# Fitting a nanobody to DNA topoisomerase IV

The surface covered by this nanobody was a patch of beta strands and neighboring loops on a Flavobacteriaceae DNA topoisomerase IV. The strands offered leucine, isoleucine and threonine side chains, while the loops mixed nonpolar residues with polar ones, including an aspartate and a histidine.

Target sequence: MKKIILLFCAFAMASCYEAKHDCTDFKTGKFVSEVTINGVKKSTTSIRTDALVIETYEGKTDTATIRWVNDCEYILQKLHPKNMAEKQAISIRILTTLEKKYTFEFGIVGSDARQKGTATQIN

Starting nanobody: QLQLVESGGGLVQAGGSMRLSCAASRNIETMLMGWHRQAPGKQRELVAKILVDRTNYADSVKGRFTISRDNTKNTVYLQMNSLKVEDTAVYYCAAYDYIRDEDYWGQGTQVTVSS

Predicted structure:
């Protein structure tokens, strides 16, 4: 198991403090996100506020509520889901940050399936 | 093409209460709604704002004023308690539409607090 993971986590705690500060720079703003699915890049622009995320993809706008569960992880819930799949909450975890850019992973809350992407803050 | 109409202003004695209403001509659910005020000779200042269920208040009104909204009526409220003479101002309802990147303002309602 399991003991090796505990020892490694103890040494990693100091670097977690640094990552928390970097993540909080991205709590709000305007972003362009890119995800590659089956070899195809998909780009979404978004406005992130303290209570809403407004996403635009291919000219269509959609809204979700946002809550941060820690400095680097937040949950999105579509405001007006159109089907059962859209009722599923999405978890986003920021993985690395550099200046105005960050990498992230996301997936349905409770699912092990995760996808990765990159985002750039543009305002 | 959003109209905001304030109502509920008037004269009230210090220590009293008053509720302002702001009726919007269409859905405001995804907008940042707020109340601002402008006293004679002063700059307009933010009093309270609400986005979804998140509220923020100017320090001068915390604990005395409450902003709320009823999306089914497209209406925002400002409940003002423990009013002071310093609260005398024209109160404006404002909306910011994140999708259109546009601000909208009402014409204002006068609140006068007498000692």
């Amino acid at each position: 198991m399991k003991k090796i993971i505990l020892l490694f986590c103890a040494f990693a705690m100091a670097s977690c403090y640094e990552a928390k500060h970097d993540c909080t720079d991205f709590k709000t703003g305007k972003f362009v996100s890119e995800v590659t699915i089956n070899g195809v890049k998909k780009s979404t622009t978004s406005i992130r506020t303290d209570a809403l995320v407004i996403e635009t993809y291919e000219g269509k706008t959609d809204t979700a509520t946002i809550r941060w569960v820690n400095d680097c992880e937040y949950i999105l819930q579509k405001l007006h889901p159109k089907n059962m799949a859209e009722k599923q909450a999405i978890s986003i975890r920021i993985l690395t940050t550099l200046e105005k850019k960050y990498t992230f992973e996301f997936g349905i809350v409770g699912s092990d399936a995760r996808q990765k992407g990159t985002a750039t803050q543009i305002n | 093409q959003l109209q905001l109409v304030e109502s509920g202003g008037g004269l009230v004695q210090a220590g009293g209460s008053m509720r302002l209403s702001c009726a919007a001509s269409r859905n405001i659910e995804t907008m940042l709604m707020g109340w601002h005020r402008q006293a004679p000779g002063k700059q307009r200042e933010l009093v309270a704002k609400i986005l979804v269920d998140r509220t923020n208040y100017a320090d001068s009104v915390k604990g005395r004023f409450t902003i709320s909204r009823d999306n089914t009526k497209n209406t925002v409220y400002l409940q003002m308690n423990s009013l002071k003479v310093e609260d005398t101002a024209v109160y404006y309802c404002a909306a910011y539409d994140y999708i259109r990147d546009e601000d909208y303002w009402g014409q204002g309602t006068q609140v006068t607090v007498s000692s």

Residues are numbered sequentially along each chain, without an antibody numbering scheme. All structures and binding effects here were computed, so experiments might tell a different story.

At the start, all three of the nanobody's binding loops reached the target. In CDR1, Glu29 lay against target Leu79 and hydrogen-bonded to target His80, while Thr30 touched target Leu52. In CDR2, Leu51 and Val52 covered target Ala51 and Leu52, and Arg54 bonded to the target's backbone. In CDR3, Tyr98 and Ile99 met target Ile54. Each variant was built on the best design so far, called the baseline.

## 1. L51F and R54H

The predicted effect of L51F with R54H was strongly unfavorable for binding. Binder Leu51 had rested on target Ala51 and Leu52, and binder Arg54 had hydrogen-bonded to the backbone of target Asp50 and Ile66. The variant could not be placed reliably on the target. Phenylalanine may have been too bulky, or histidine too short to reach the backbone, but the two effects could not be separated.

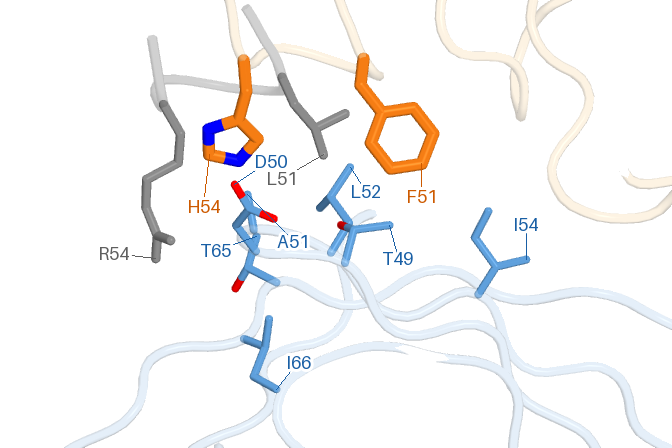
L51F and R54H near target Asp50, Ala51, Leu52 and Ile66, with old side chains in gray, new ones in orange and target residues in blue. Here and below, any dashes link polar atoms that lie close in one sampled model; the text follows the consensus of the predictions, so the two can differ.

## 2. Y98L

Against the baseline, Y98L lost on predicted affinity. Binder Tyr98 had lain against target Thr49 and Ile54, and leucine gave no dependable binding geometry. Hydrophobic character alone seemed insufficient to replace the ring.

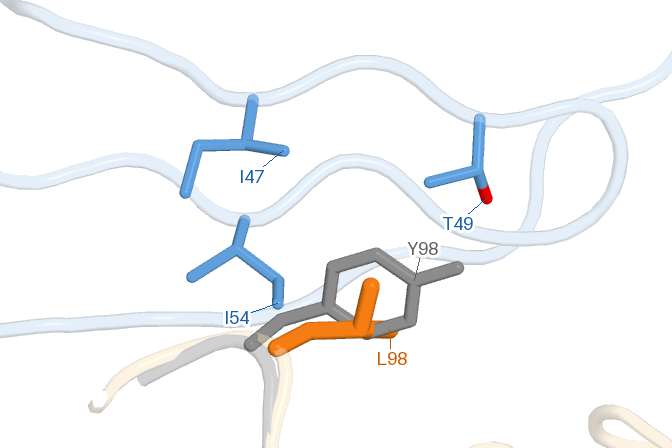
Y98L beside target Ile47, Thr49 and Ile54.

## 3. E29H and T30S

Together, E29H and T30S appeared to impair modelled binding severely. The mutations removed the carboxylate that had bonded to target His80 and trimmed a methyl group from the residue touching target Leu52. Either loss could have mattered, and the resulting complex was too uncertain to say which.

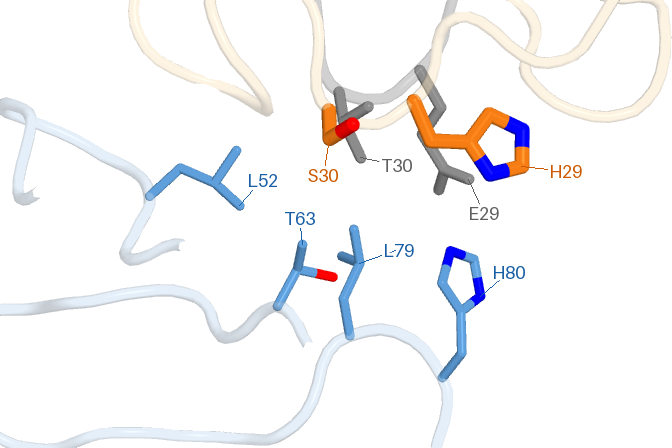
E29H and T30S with target Leu52, Thr63, Leu79 and His80.

## 4. Y98M

With Y98M, predicted affinity went down. Flexible methionine replaced the ring that had covered target Thr49 and Ile54, and no trustworthy pose emerged. As with leucine, this suggested that the site preferred a flat, rigid side chain.

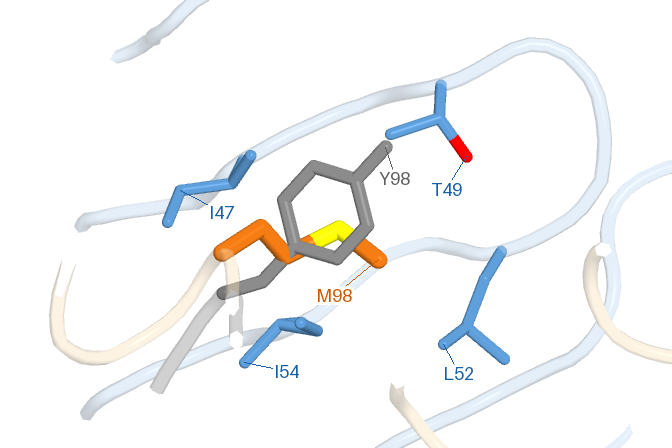
Y98M near target Ile47, Thr49, Leu52 and Ile54.

## 5. L51H

The computed effect of L51H was favorable for binding. Histidine kept leucine's contacts with target Ala51 and Leu52 and added a hydrogen bond to target Thr49. Giving that loop residue a polar partner probably explained the gain, and L51H entered the baseline.

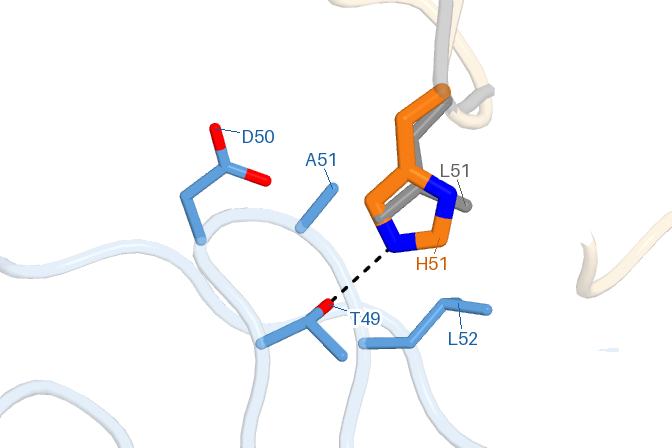
L51H alongside target Thr49, Asp50, Ala51 and Leu52.

## 6. E29F and Y98S

The variant carrying E29F and Y98S lost heavily to the new baseline on predicted affinity. Binder Glu29 had engaged target Leu79 and His80, and binder Tyr98 had touched target Thr49. Removing a hydrogen-bonding group from CDR1 and a ring from CDR3 left no reliable pose, and no way to divide the blame.

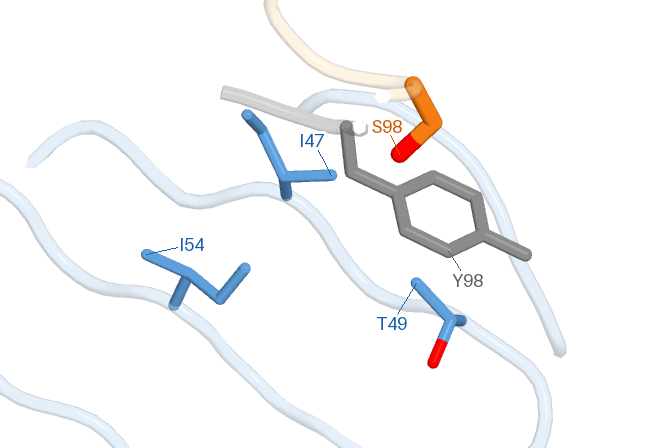
Y98S near target Ile47, Thr49 and Ile54, with the variant laid onto the earlier design's pose.

## 7. H51Y and R54K

H51Y with R54K appeared to weaken predicted binding sharply. Binder His51 had bonded to target Thr49, and binder Arg54 to the backbone of target Ile66. The larger tyrosine might not have fitted, and lysine lacks arginine's broad hydrogen-bonding head, but the variant's uncertain placement left both ideas open.

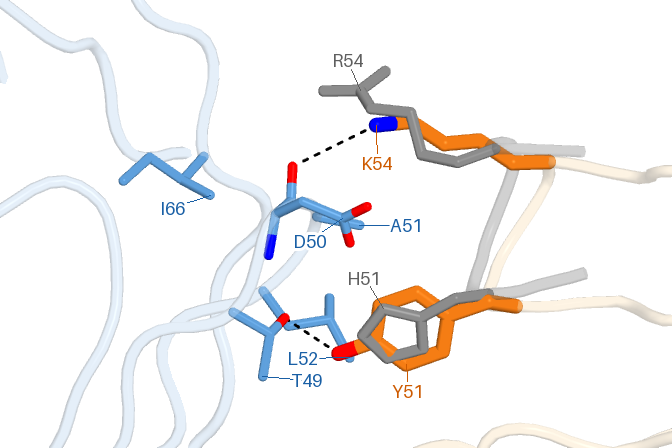
H51Y and R54K with target Thr49, Asp50, Ala51 and Ile66.

## 8. T30L

Predicted affinity stayed about flat with T30L. Leucine kept the contact with target Leu52 and reached target Thr63, while binder His51 settled against target Thr49. The extra contact brought no clear benefit, so the baseline kept Thr30.

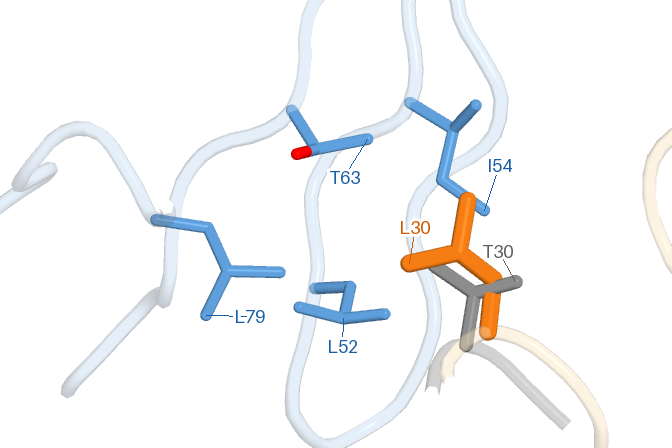
T30L among target Leu52, Ile54, Thr63 and Leu79.

## 9. T30I

T30I had a favorable effect on modelled binding and was carried forward. Isoleucine touched target Leu52 as threonine had, and binder His51 again gained contact with target Thr49. These contacts did not explain the advantage over leucine. Possibly it helped to keep threonine's branching near the backbone while presenting a wholly nonpolar surface to target Leu52.

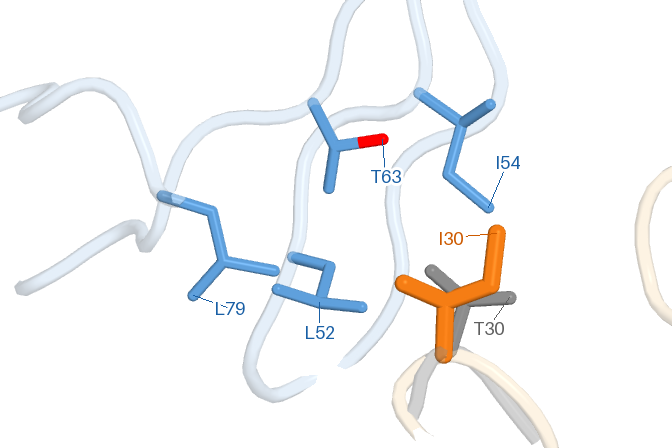
T30I among target Leu52, Ile54, Thr63 and Leu79.

## 10. Y98G

Against the baseline, Y98G fell far behind on predicted affinity. Glycine removed the side chain that had rested on target Thr49, and the nanobody no longer had a well-defined position. Lost packing and a floppier CDR3 were both plausible causes.

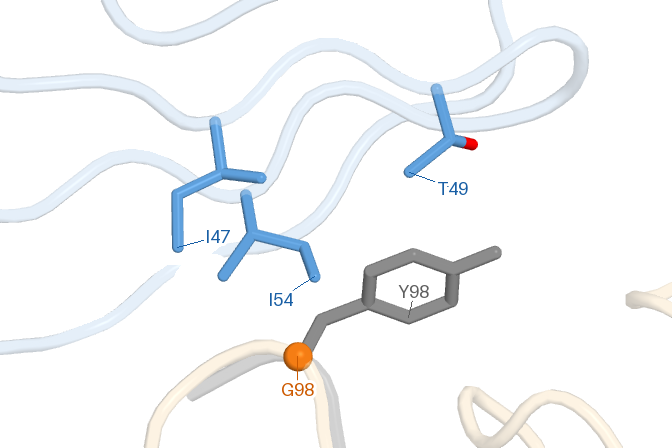
Y98G overlaid on the earlier design's pose, near target Ile47, Thr49 and Ile54.

## 11. R54G and Y98W

R54G with Y98W appeared to impair computed binding greatly. Binder Arg54 had touched target Ala51 and bonded to the backbone of target Asp50, a reach glycine cannot match. Tryptophan put a larger ring system where binder Tyr98 had met target Thr49. No convincing complex emerged, and the pairing prevented a verdict on tryptophan alone.

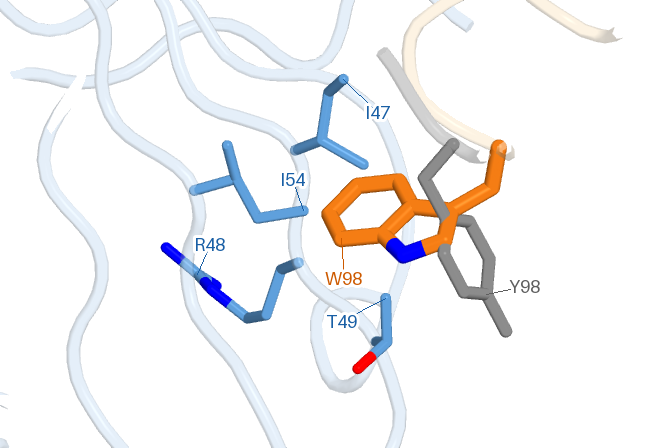
Y98W overlaid on the earlier design's pose, near target Ile47, Arg48, Thr49 and Ile54.

## 12. R54K and I99L

With R54K and I99L, expected affinity was essentially level. Binder Lys54 lay against target Asp50 and Ala51 without arginine's backbone hydrogen bond, while binder Leu99 kept the contact with target Ile54 and added target Thr61. Both mutations may have been harmless, or their effects may have cancelled. Neither was kept, though the result hinted that tyrosine had been the larger problem in variant 7.

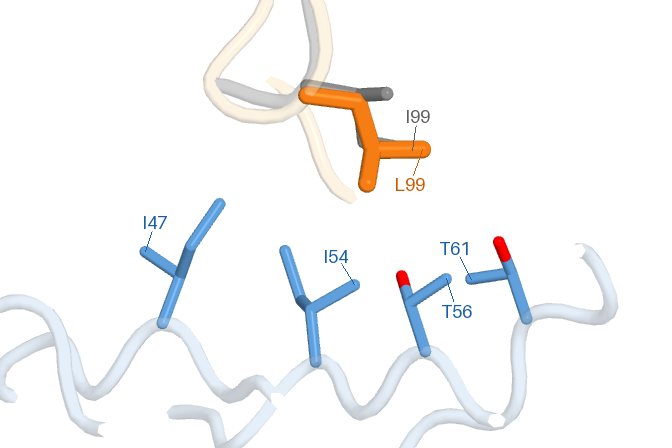
I99L beside target Ile47, Ile54, Thr56 and Thr61.

## 13. E29Y

The predicted effect of E29Y was highly unfavorable for binding. Binder Glu29 had nestled against target Leu79 and His80, hydrogen-bonding to the histidine. Tyrosine yielded no reliable pose, suggesting that a bulky, neutral ring was a poor substitute for the carboxylate.

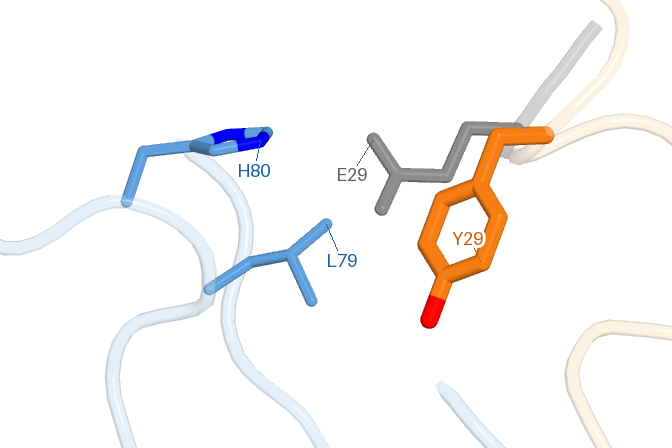
E29Y next to target Leu79 and His80.

## 14. E29D

E29D lost to the baseline on computed affinity. Aspartate preserved the charge and the hydrogen bond to target His80 but gave up the packing against target Leu79 and His80. New contacts from binder His51 to target Ala51 and from binder Arg54 to the backbone of target Ile66 did not compensate. Glutamate's extra methylene probably let it pack and bond at once.

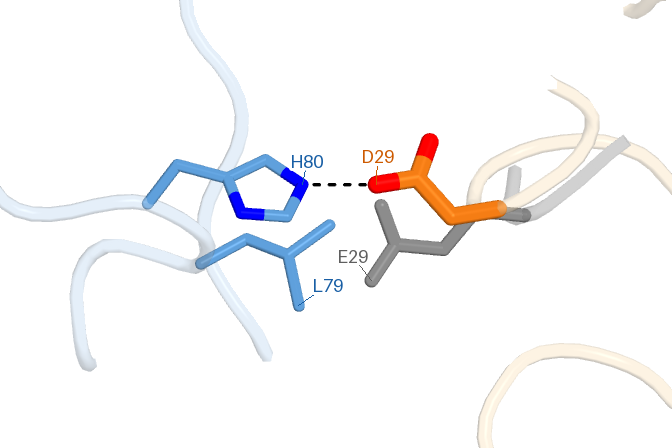
E29D next to target Leu79 and His80.

## 15. H51E and Y98F

H51E with Y98F appeared to improve predicted binding, and both joined the baseline. Binder Glu51 retained the hydrogen bond to target Thr49 and traded packing on target Thr49 and Leu52 for target Ala51, although it brought a like charge close to target Asp50. Binder Phe98 touched target Ile54 as well as Thr49, and binder Arg54 regained its bond to the backbone of target Ile66. Tyrosine's hydroxyl seemed dispensable, but neither mutation could be credited alone.

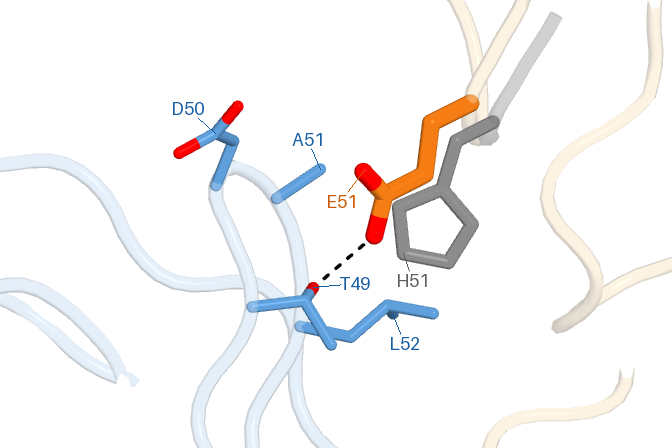
H51E alongside target Thr49, Asp50, Ala51 and Leu52.

## 16. E29F

Predicted affinity dropped steeply with E29F. Phenylalanine still reached target Leu79 but lost both the packing and the hydrogen bond with target His80. This pointed to the histidine as an important partner that nonpolar contact nearby could not replace.

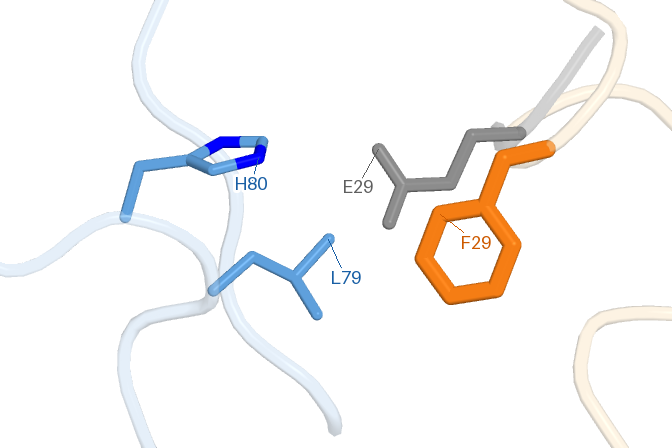
E29F next to target Leu79 and His80.

## 17. Y96K and D103T

The modelled effect of Y96K with D103T was favorable for binding, and both were kept. Neither CDR3 position made lasting contact with the target before or after, so the contacts offered no explanation. An indirect effect through loop shape or the more positive net charge was possible.

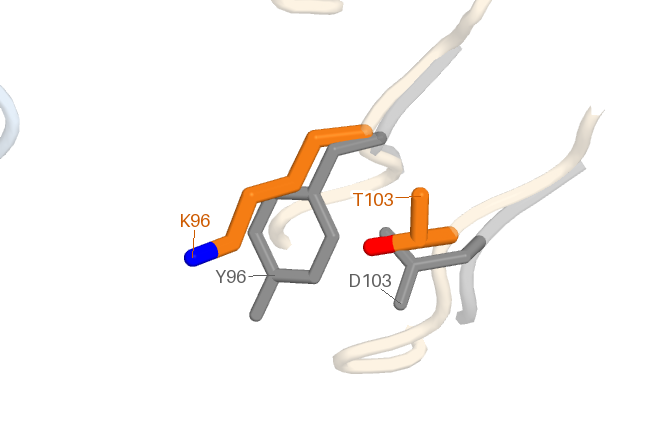
Y96K and D103T, with no target residue close enough to be drawn.

## 18. I30L and F98D

Against the baseline, I30L with F98D lost by a wide margin on predicted affinity. Binder Ile30 had covered target Leu52 and Thr63, and binder Phe98 had met target Thr49. The variant's pose was unresolved. Because leucine had earlier matched threonine at position 30, replacing the ring with a small, charged aspartate seemed the likelier main cause, though it was not tested alone.

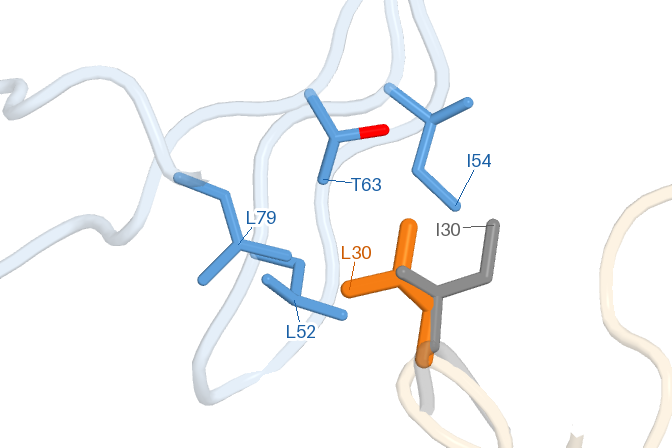
I30L overlaid on the earlier design's pose, near target Leu52, Ile54, Thr63 and Leu79.

## The final design

The best design was variant 17, which differed from the start by T30I, L51E, Y96K, Y98F and D103T. Its predicted binding was far better than the starting nanobody's, and its interface was modelled with confidence.

Final nanobody: QLQLVESGGGLVQAGGSMRLSCAASRNIEIMLMGWHRQAPGKQRELVAKIEVDRTNYADSVKGRFTISRDNTKNTVYLQMNSLKVEDTAVYYCAAKDFIRDETYWGQGTQVTVSS

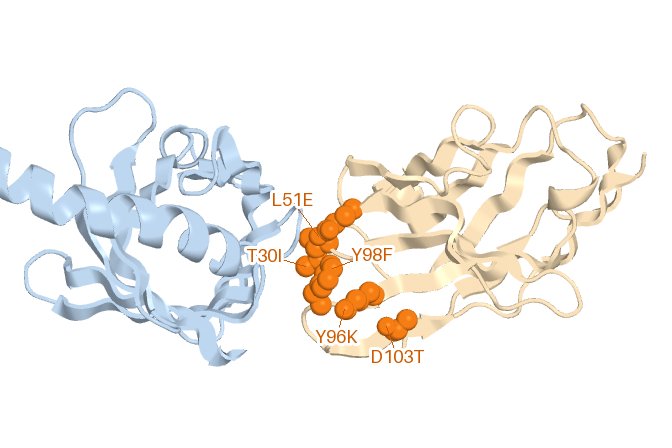
The whole final complex, with the target in pale blue, the binder in pale orange and side chains that differ from the start as orange spheres.

## What this target wanted from a binder

In CDR1, the predictions favored glutamate at position 29, long enough to lie against target Leu79 while bonding to target His80. Beside it they preferred isoleucine at 30, packed against target Leu52 and Thr63.

In CDR2, they favored a hydrogen-bond partner for target Thr49 at position 51, either histidine or, alongside binder Phe98, glutamate. Binder Val52, never varied, covered target Leu52. Arginine at 54 reached the backbone of target Asp50 and Ile66, and lysine was tolerated there when paired with I99L.

In CDR3, they favored phenylalanine or tyrosine at 98 against target Thr49, and a branched nonpolar residue at 99 against target Ile54. Binder Lys96 and Thr103 helped as a pair without steady target contact.

The clearest things to avoid, according to the predictions, were shortening binder Glu29, replacing it with an aromatic residue, and exchanging the ring at binder position 98 for a small or non-aromatic side chain.